Nanobody replacements against Galdieria acylphosphatase

A glutamate on a helix of Galdieria acylphosphatase stood out at this site, since the starting nanobody (VHH) met it with both CDR1 and CDR2. All structures and outcomes here came from computer prediction, not from experiments. Numbering runs sequentially along each chain, rather than by an antibody scheme.

Target: MAGFILSSGLGSGSCGRLVLATGATVMCRSKPIAAVALKIFGRVQGVCYRASAAEKAEELNLVGWVRNNRDGTVEAEAQGTCDNLKLFVEWCKQGPDIAKVTKVEEQWKDIDTLDYSSFRVERTV

Starting nanobody: QVQLQESGGGLVQPGGSLRLSCAASGSVSSIRYMGWYRQPPGKQREWVATINSYGQTLYADSVKGRFAISRDNAKNTVYLQMNDLKPEDTAVYYCNASTRSEESWGQGTQVTVSS

Predicted structure:
Amino acid sequence: MAGFILSSGLGSGSCGRLVLATGATVMCRSKPIAAVALKIFGRVQGVCYRASAAEKAEELNLVGWVRNNRDGTVEAEAQGTCDNLKLFVEWCKQGPDIAKVTKVEEQWKDIDTLDYSSFRVERTV
Amino acid sequence: QVQLQESGGGLVQPGGSLRLSCAASGSVSSIRYMGWYRQPPGKQREWVATINSYGQTLYADSVKGRFAISRDNAKNTVYLQMNDLKPEDTAVYYCNASTRSEESWGQGTQVTVSS
């Protein structure tokens, strides 16, 4: 039995180490708020992904940003409660109806404060 | 354009209470988030609380349980109820409002917690 008590119902997620049996890598353990950095792959540009993500982030009281990358991916950072960030990541795996998301890479960290005042749509980089 | 005016600051003893107000005017229907930030003497501005257009709230750890953010949509006003004030809460408090593309800041109101 691994010693990380992180099986909080999030699917298999990105790994640090699986699980096997149940070893999740979700890191929202010590602080009420967290940040997640996302890289989103698939047919995700030209499909209103960024605007839809900003709407969803507001619904979940999350702050941060989302942008298109020139390599065809969408990149984002979101900050807020761990529970609402988990909901946001699950939404990102689907995206708006016309998107075709194939992979979402996630990097989580605990934070002490919000670094943004809103969730913004940024320019393509 | 959104303009913000804070009020309600002042001098209070430890353990006391204050209520800050932030009245928004201008293009208020486009506001998605409002929040309170503070700048203690000699320190950088730090986040205190956020409320979104759905009424959901979020607080910094240092104020959770003592401060409450709320809004009155009819008055386009956001409040920060500050209870059990401590000397470390001494700061200039700034209201912020954000749309999807822009943010506005008030001029700040001084809160001093001192014996």
């Amino acid at each position: 039995m691994a010693g990380f008590i992180l099986s909080s119902g999030l699917g298999s997620g990105s790994c640090g180490r699986l699980v096997l049996a149940t070893g999740a890598t979700v890191m929202c353990r010590s602080k009420p708020i967290a940040a997640v950095a996302l890289k989103i792959f698939g047919r995700v540009q030209g499909v209103c992904y960024r605007a839809s993500a900003a709407e969803k982030a507001e619904e979940l009281n999350l702050v941060g940003w989302v942008r298109n990358n020139r390599d065809g991916t969408v990149e984002a950072e979101a900050q807020g409660t761990c529970d609402n960030l988990k909901l946001f990541v699950e939404w990102c795996k689907q995206g708006p109806d016309i998107a075709k998301v194939t992979k979402v890479e996630e990097q989580w960290k605990d934070i002490d404060t919000l670094d943004y005042s809103s969730f913004r749509v940024e320019r393509t980089v | 354009q959104v303009q913000l005016q804070e009020s309600g600051g002042g001098l209070v003893q430890p353990g006391g209470s204050l209520r800050l107000s932030c009245a928004a005017s201008g293009s208020v229907s486009s506001i998605r988030y409002m929040g309170w930030y503070r700048q203690p003497p000699g320190k950088q501005r730090e986040w205190v609380a956020t409320i979104n257009s759905y009424g959901q709230t979020l607080y910094a750890d240092s104020v959770k349980g003592r401060f409450a953010i709320s809004r009155d949509n009819a008055k386009n006003t956001v409040y920060l109820q500050m209870n059990d004030l401590k000397p470390e809460d001494t700061a200039v408090y700034y209201c912020n409002a954000s749309t999807r593309s822009e943010e506005s800041w008030g001029q700040g109101t001084q809160v001093t917690v001192s014996s």

That glutamate, target E58, formed a salt bridge with binder R32. CDR3 reached the target loop carrying S117 and S118, while the framework rested against target P32, I33, T113 and L114. Every replacement was made in the binder and compared with the baseline, meaning the best design up to that point.

Design 1. Y33→D/N96→V caused a large decrease in predicted affinity. Y33 in CDR1 had lain against target E58, L62, V63 and S118 and hydrogen-bonded to the L62 backbone, whereas N96 in CDR3 only grazed S117. The variant could not be placed reliably. Trading a ring for a carboxylate near E58 was a plausible cause, though the replacements were not separated.

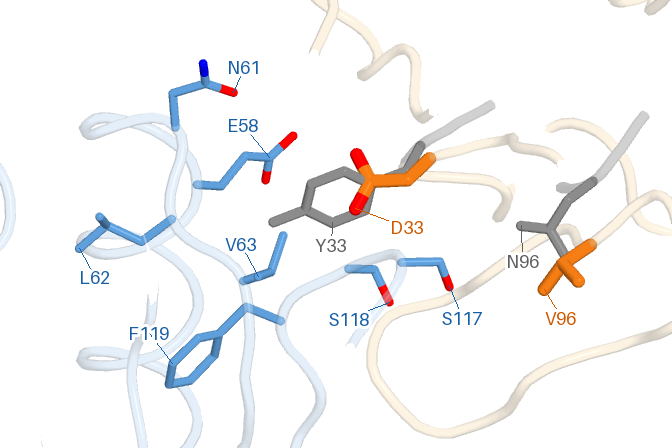
Y33→D/N96→V near target E58, L62, V63 and S117, with old side chains in gray, new ones in orange and target residues in blue. The close-ups each come from a single predicted structure, whose polar contacts are dashed; the text goes by what most predictions agree on, which may be fewer bonds.

Design 2. With Y33→L/N96→D, predicted affinity decreased sharply, and the binding mode was uncertain. Leucine kept position 33 hydrophobic but lacked the flat ring and hydroxyl, while D96 added charge near target S117. Either could have been responsible.

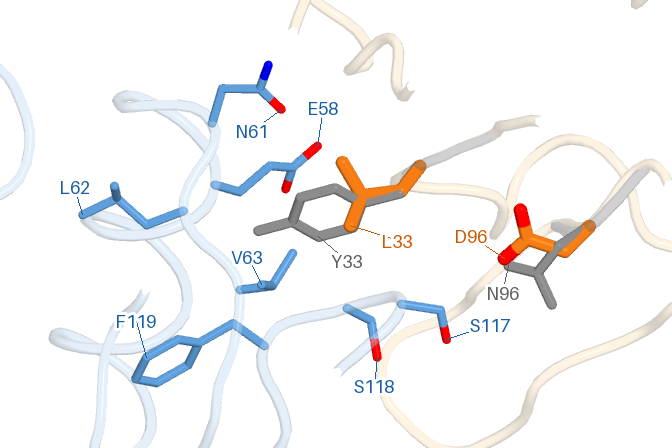
Y33→L/N96→D overlaid on the baseline pose, near target E58, L62, V63 and S117.

Design 3. N52→D alone decreased predicted affinity greatly, leaving no dependable complex. This CDR2 asparagine had hydrogen-bonded to the backbone of target E58 and touched N61. Aspartate has nearly the same shape, so the likely problem was losing the amide donor and putting negative charge beside an acidic helix.

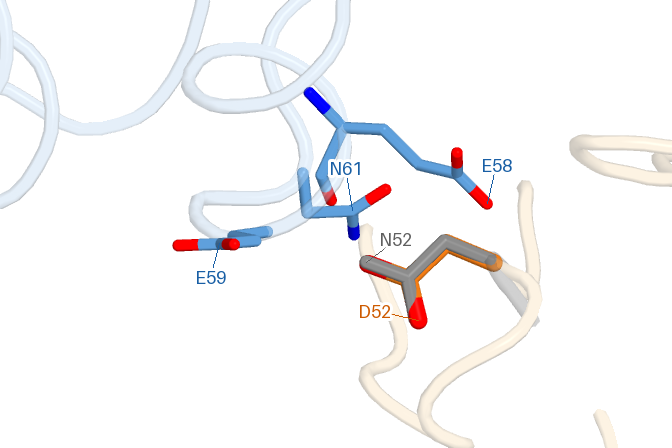
N52→D overlaid on the baseline pose, beside target E58, E59 and N61.

Design 4. S53→K/E103→N brought a steep decrease in predicted affinity. S53 in CDR2 had hydrogen-bonded to target E58, and E103 in CDR3 to target S117. Lysine might seem suited to the acidic helix, but no trustworthy pose emerged to show a salt bridge or to assign blame.

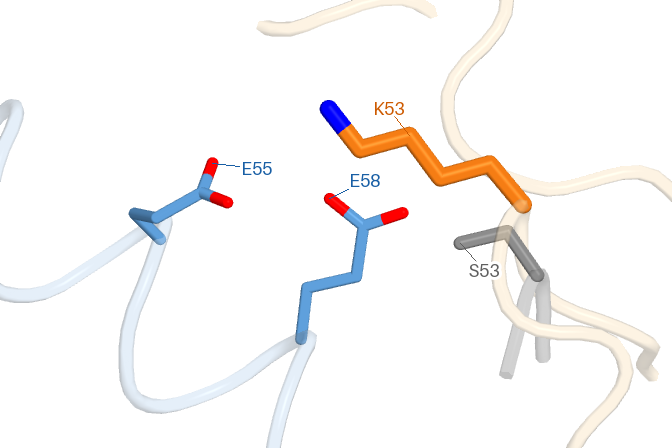
S53→K beside target E55 and E58.

Design 5. After N52→K/T99→Y, predicted affinity decreased heavily and the nanobody's placement became unclear. A long amine replaced the compact amide that had bonded to the target E58 backbone, and a bulky ring replaced a CDR3 threonine that only brushed S118. Either might have fitted poorly.

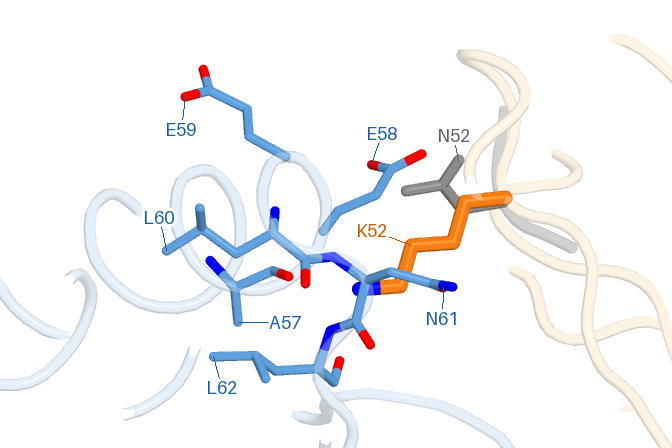
N52→K overlaid on the baseline pose, near target E58, E59 and N61.

Design 6. Y54→W decreased predicted affinity. At this CDR2 position, both rings leaned against target E58 and E59, so the larger indole found no new partner. The contacts did not explain the decrease.

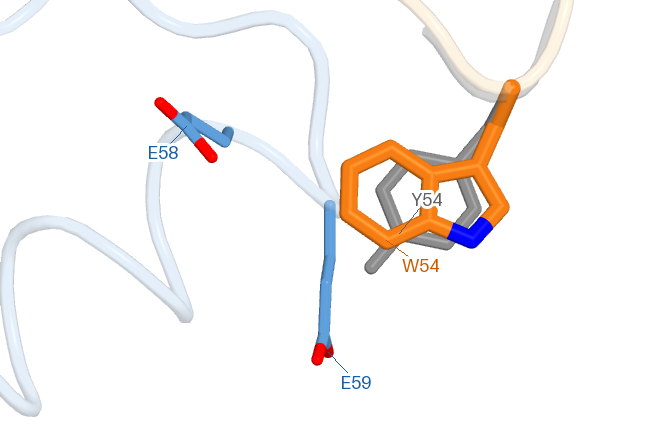
Y54→W against target E58 and E59.

Design 7. Y54→R/L58→Y produced a large decrease in predicted affinity, with no convincing pose. Arginine offered a complementary charge to target E58 and E59 but removed the ring covering them. Binder L58 in CDR2 had nestled against target I33 and L114, where tyrosine may have been too bulky.

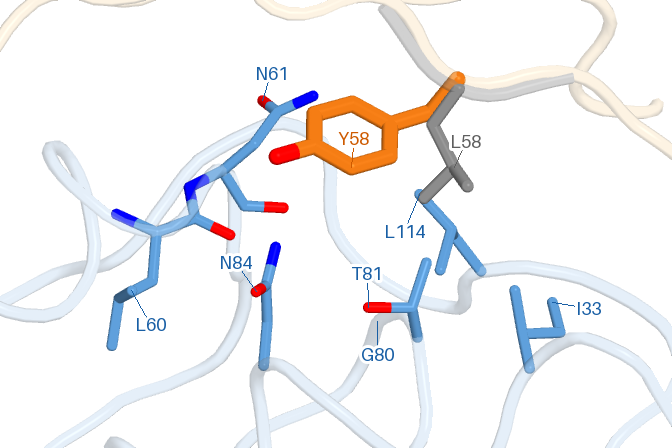
L58→Y overlaid on the baseline pose, near target I33, T81 and L114.

Design 8. For S98→G, predicted affinity decreased drastically, and the complex could not be modelled with confidence. The CDR3 serine had hydrogen-bonded to target S117. Glycine removed the whole side chain, which may have left a gap or made the loop too flexible.

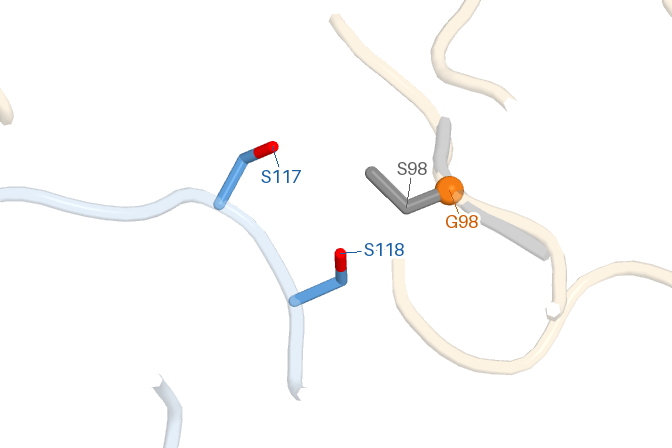
S98→G overlaid on the baseline pose, beside target S117 and S118.

Design 9. Y33→F/S98→A gave a large increase in predicted affinity and became the baseline. F33 gave up the hydrogen bond to target L62, kept the ring contacts and added N61. A98 exchanged its hydrogen bond for close contact with target S117 and S118. Elsewhere, the binder's T99 backbone bonded to S118 and its R100 reached E58, while S53 lost its bond to E58. Neither hydroxyl was therefore essential, and snugger nonpolar contact may have outweighed them, though credit belonged to the pair.

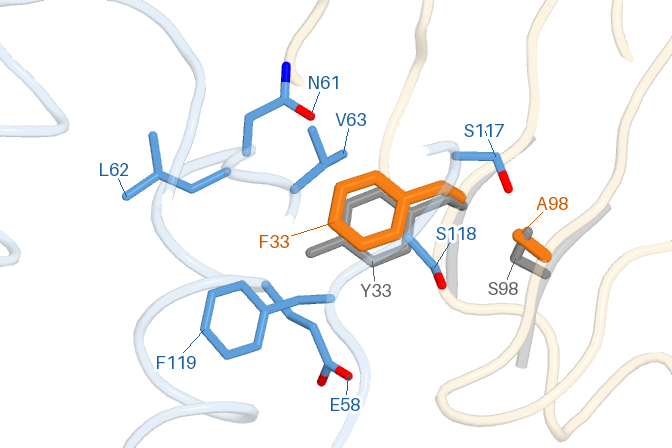
Y33→F/S98→A among target E58, N61, L62, V63, S117 and S118.

Design 10. F33→V decreased predicted affinity by a wide margin. Of phenylalanine's target partners, valine kept only S118, losing E58, N61, L62 and V63, and binder A98 also slipped off S118. Hydrophobicity alone was apparently insufficient without the ring's reach.

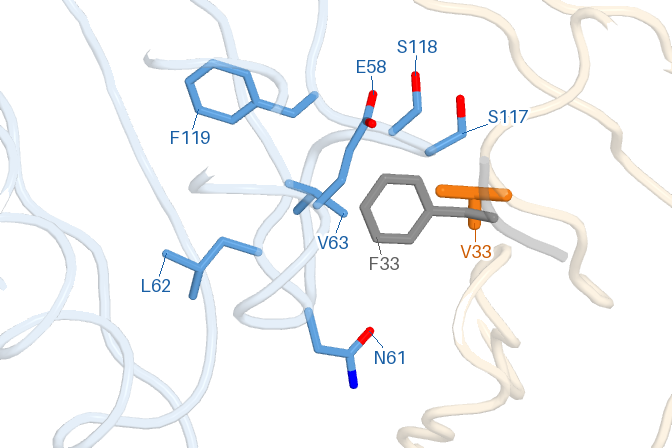
F33→V facing target E58, L62, V63 and S118.

Design 11. A large decrease in predicted affinity followed F33→W/E103→Y, and no pose was credible. Tryptophan enlarged the ring between target E58 and S118, and tyrosine replaced the carboxylate that had bonded to S117. Crowding, lost charge or both could have contributed.

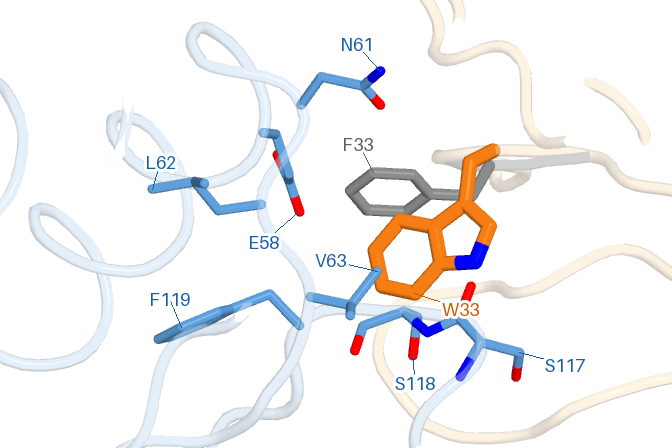
F33→W overlaid on the baseline pose, near target E58, V63 and S118.

Design 12. E103→D increased predicted affinity and was carried forward. Aspartate kept the hydrogen bond to target S117 and added a salt bridge with R120, although the binder's T99 backbone lost its bond to S118. The shorter side chain probably positioned the same charge better.

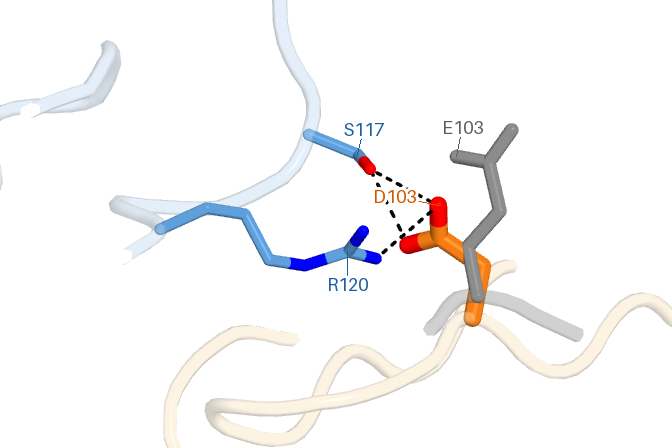
E103→D beside target S117 and R120.

Design 13. With Y54→L/D103→W, predicted affinity decreased severely, and the docking was unresolved. Binder Y54 had been touching target E59, and D103 had engaged S117 and R120. Tryptophan could not form that salt bridge, but the loss of the ring at 54 might also have mattered.

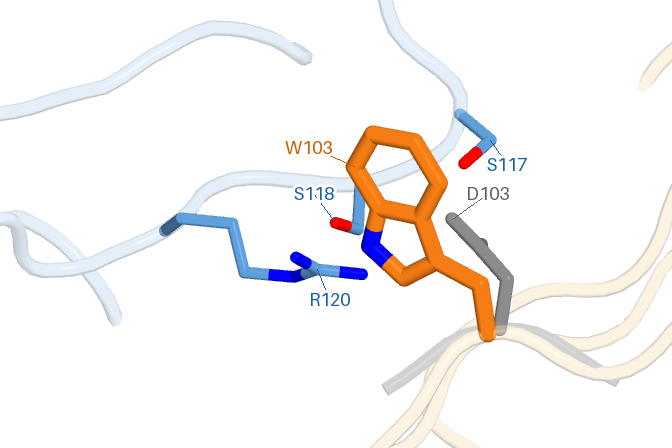
D103→W overlaid on the baseline pose, near target S117, S118 and R120.

Design 14. T99→S/S101→Y increased predicted affinity, making this the new baseline. Both old CDR3 residues had only skimmed the target. Now the S99 backbone hydrogen-bonded to target S118, and Y101 lay against V121. Between them, binder R100 gained contact with target A54 and V121, plus a backbone-to-backbone hydrogen bond with V121. Together the replacements seemed to seat the loop along that target strand.

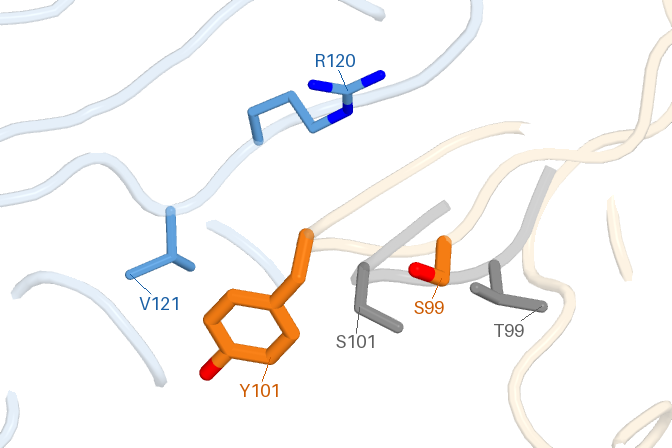
T99→S/S101→Y beside target R120 and V121.

Design 15. N52→L/Y54→L led to a major decrease in predicted affinity, with no reliable placement. Binder N52 had been hydrogen-bonding to target N61 and the E58 backbone, which a leucine side chain cannot do. The ring over E58 and E59 went too, so the causes remained entangled.

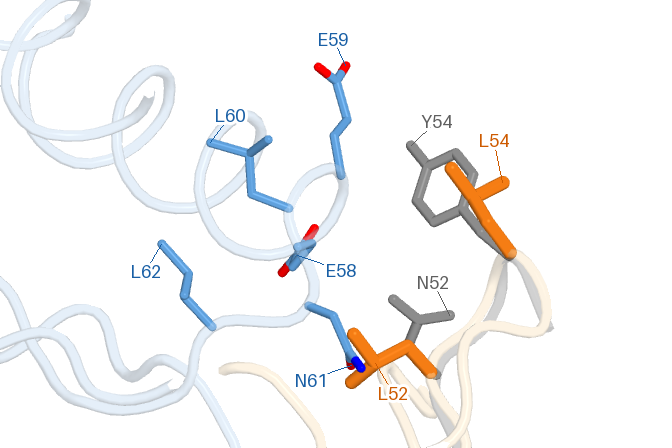
N52→L/Y54→L overlaid on the baseline pose, near target E58, E59 and N61.

Design 16. Predicted affinity decreased with S99→Y. The backbone bond to target S118 disappeared, and tyrosine found no lasting partner. Neighboring binder R100 lost its close contact with target A54 and E58 and its backbone bond to V121, suggesting that the bulky residue disturbed the loop.

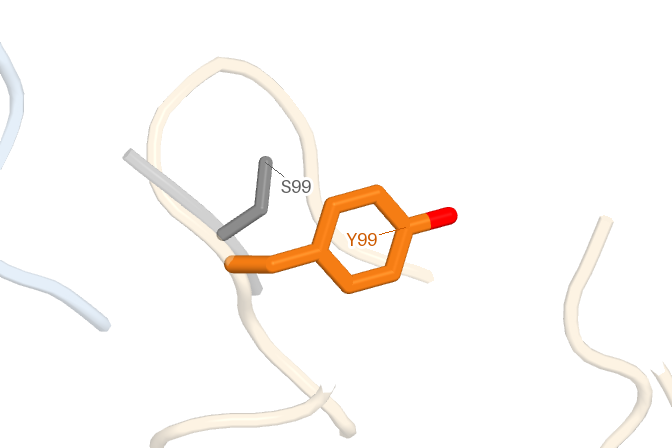
S99→Y, with no target residue close enough to be drawn.

Design 17. F33→Q resulted in a decrease in predicted affinity. Glutamine made a hydrogen bond to the backbone of target S117 but surrendered the ring's contacts with E58, N61, L62, V63 and S118. The polar bond apparently could not compensate for that surface.

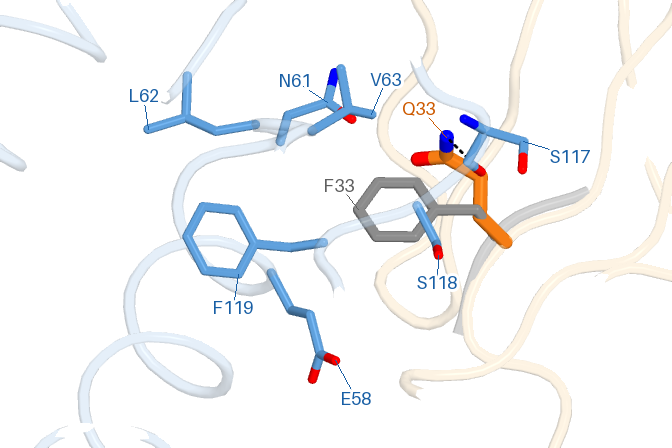
F33→Q near target E58, L62, V63, S117 and S118.

Design 18. F33→W/R100→K decreased predicted affinity greatly. W33 touched only target E58 and S118. K100 kept the backbone bond to V121 and added one to R120, but lost arginine's salt bridge with E58 and its contacts along A54, E58 and V121. Binder S53 regained its bond to E58, while A98 left S118 and Y101 left V121. Either replacement could have loosened the fit.

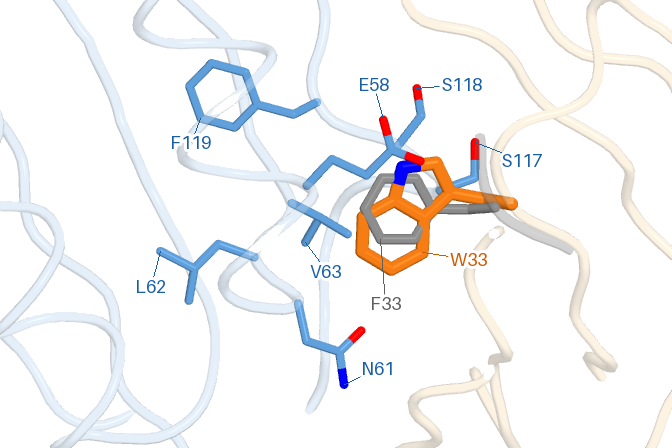
F33→W near target E58, L62, V63 and S118.

The best overall was design 14, carrying Y33→F/S98→A/T99→S/S101→Y/E103→D. Its predicted affinity showed a large increase over the start, and its interface was modelled with confidence.

Final nanobody: QVQLQESGGGLVQPGGSLRLSCAASGSVSSIRFMGWYRQPPGKQREWVATINSYGQTLYADSVKGRFAISRDNAKNTVYLQMNDLKPEDTAVYYCNAASRYEDSWGQGTQVTVSS

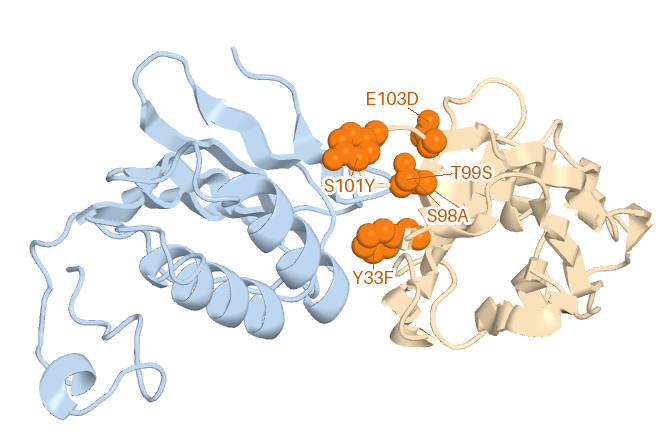
The final complex, with the target in pale blue, the binder in pale orange and side chains that differ from the start as orange spheres.

For this target, the predictions favored phenylalanine at binder position 33, spanning target E58, N61, L62, V63 and S118. Around the acidic helix, they favored keeping the binder's R32 and R100 for salt bridges to E58, the N52 amide for hydrogen bonds, and Y54 over E58 and E59. Binder W47 and L58 supplied hydrophobic contact around target L114, although neither was tested alone.

In CDR3, the preferred combination was small residues at 98 and 99, tyrosine at 101 against target V121, and aspartate at 103. That aspartate still bonded to target S117 in the final model, where its R120 salt bridge was no longer seen.

Single replacements argued against valine or glutamine at 33, aspartate at 52, tryptophan at 54, glycine at 98 and tyrosine at 99. Tryptophan at 33 and aromatics at 103 also accompanied lower predicted affinity, but only in paired replacements, so those warnings were less certain.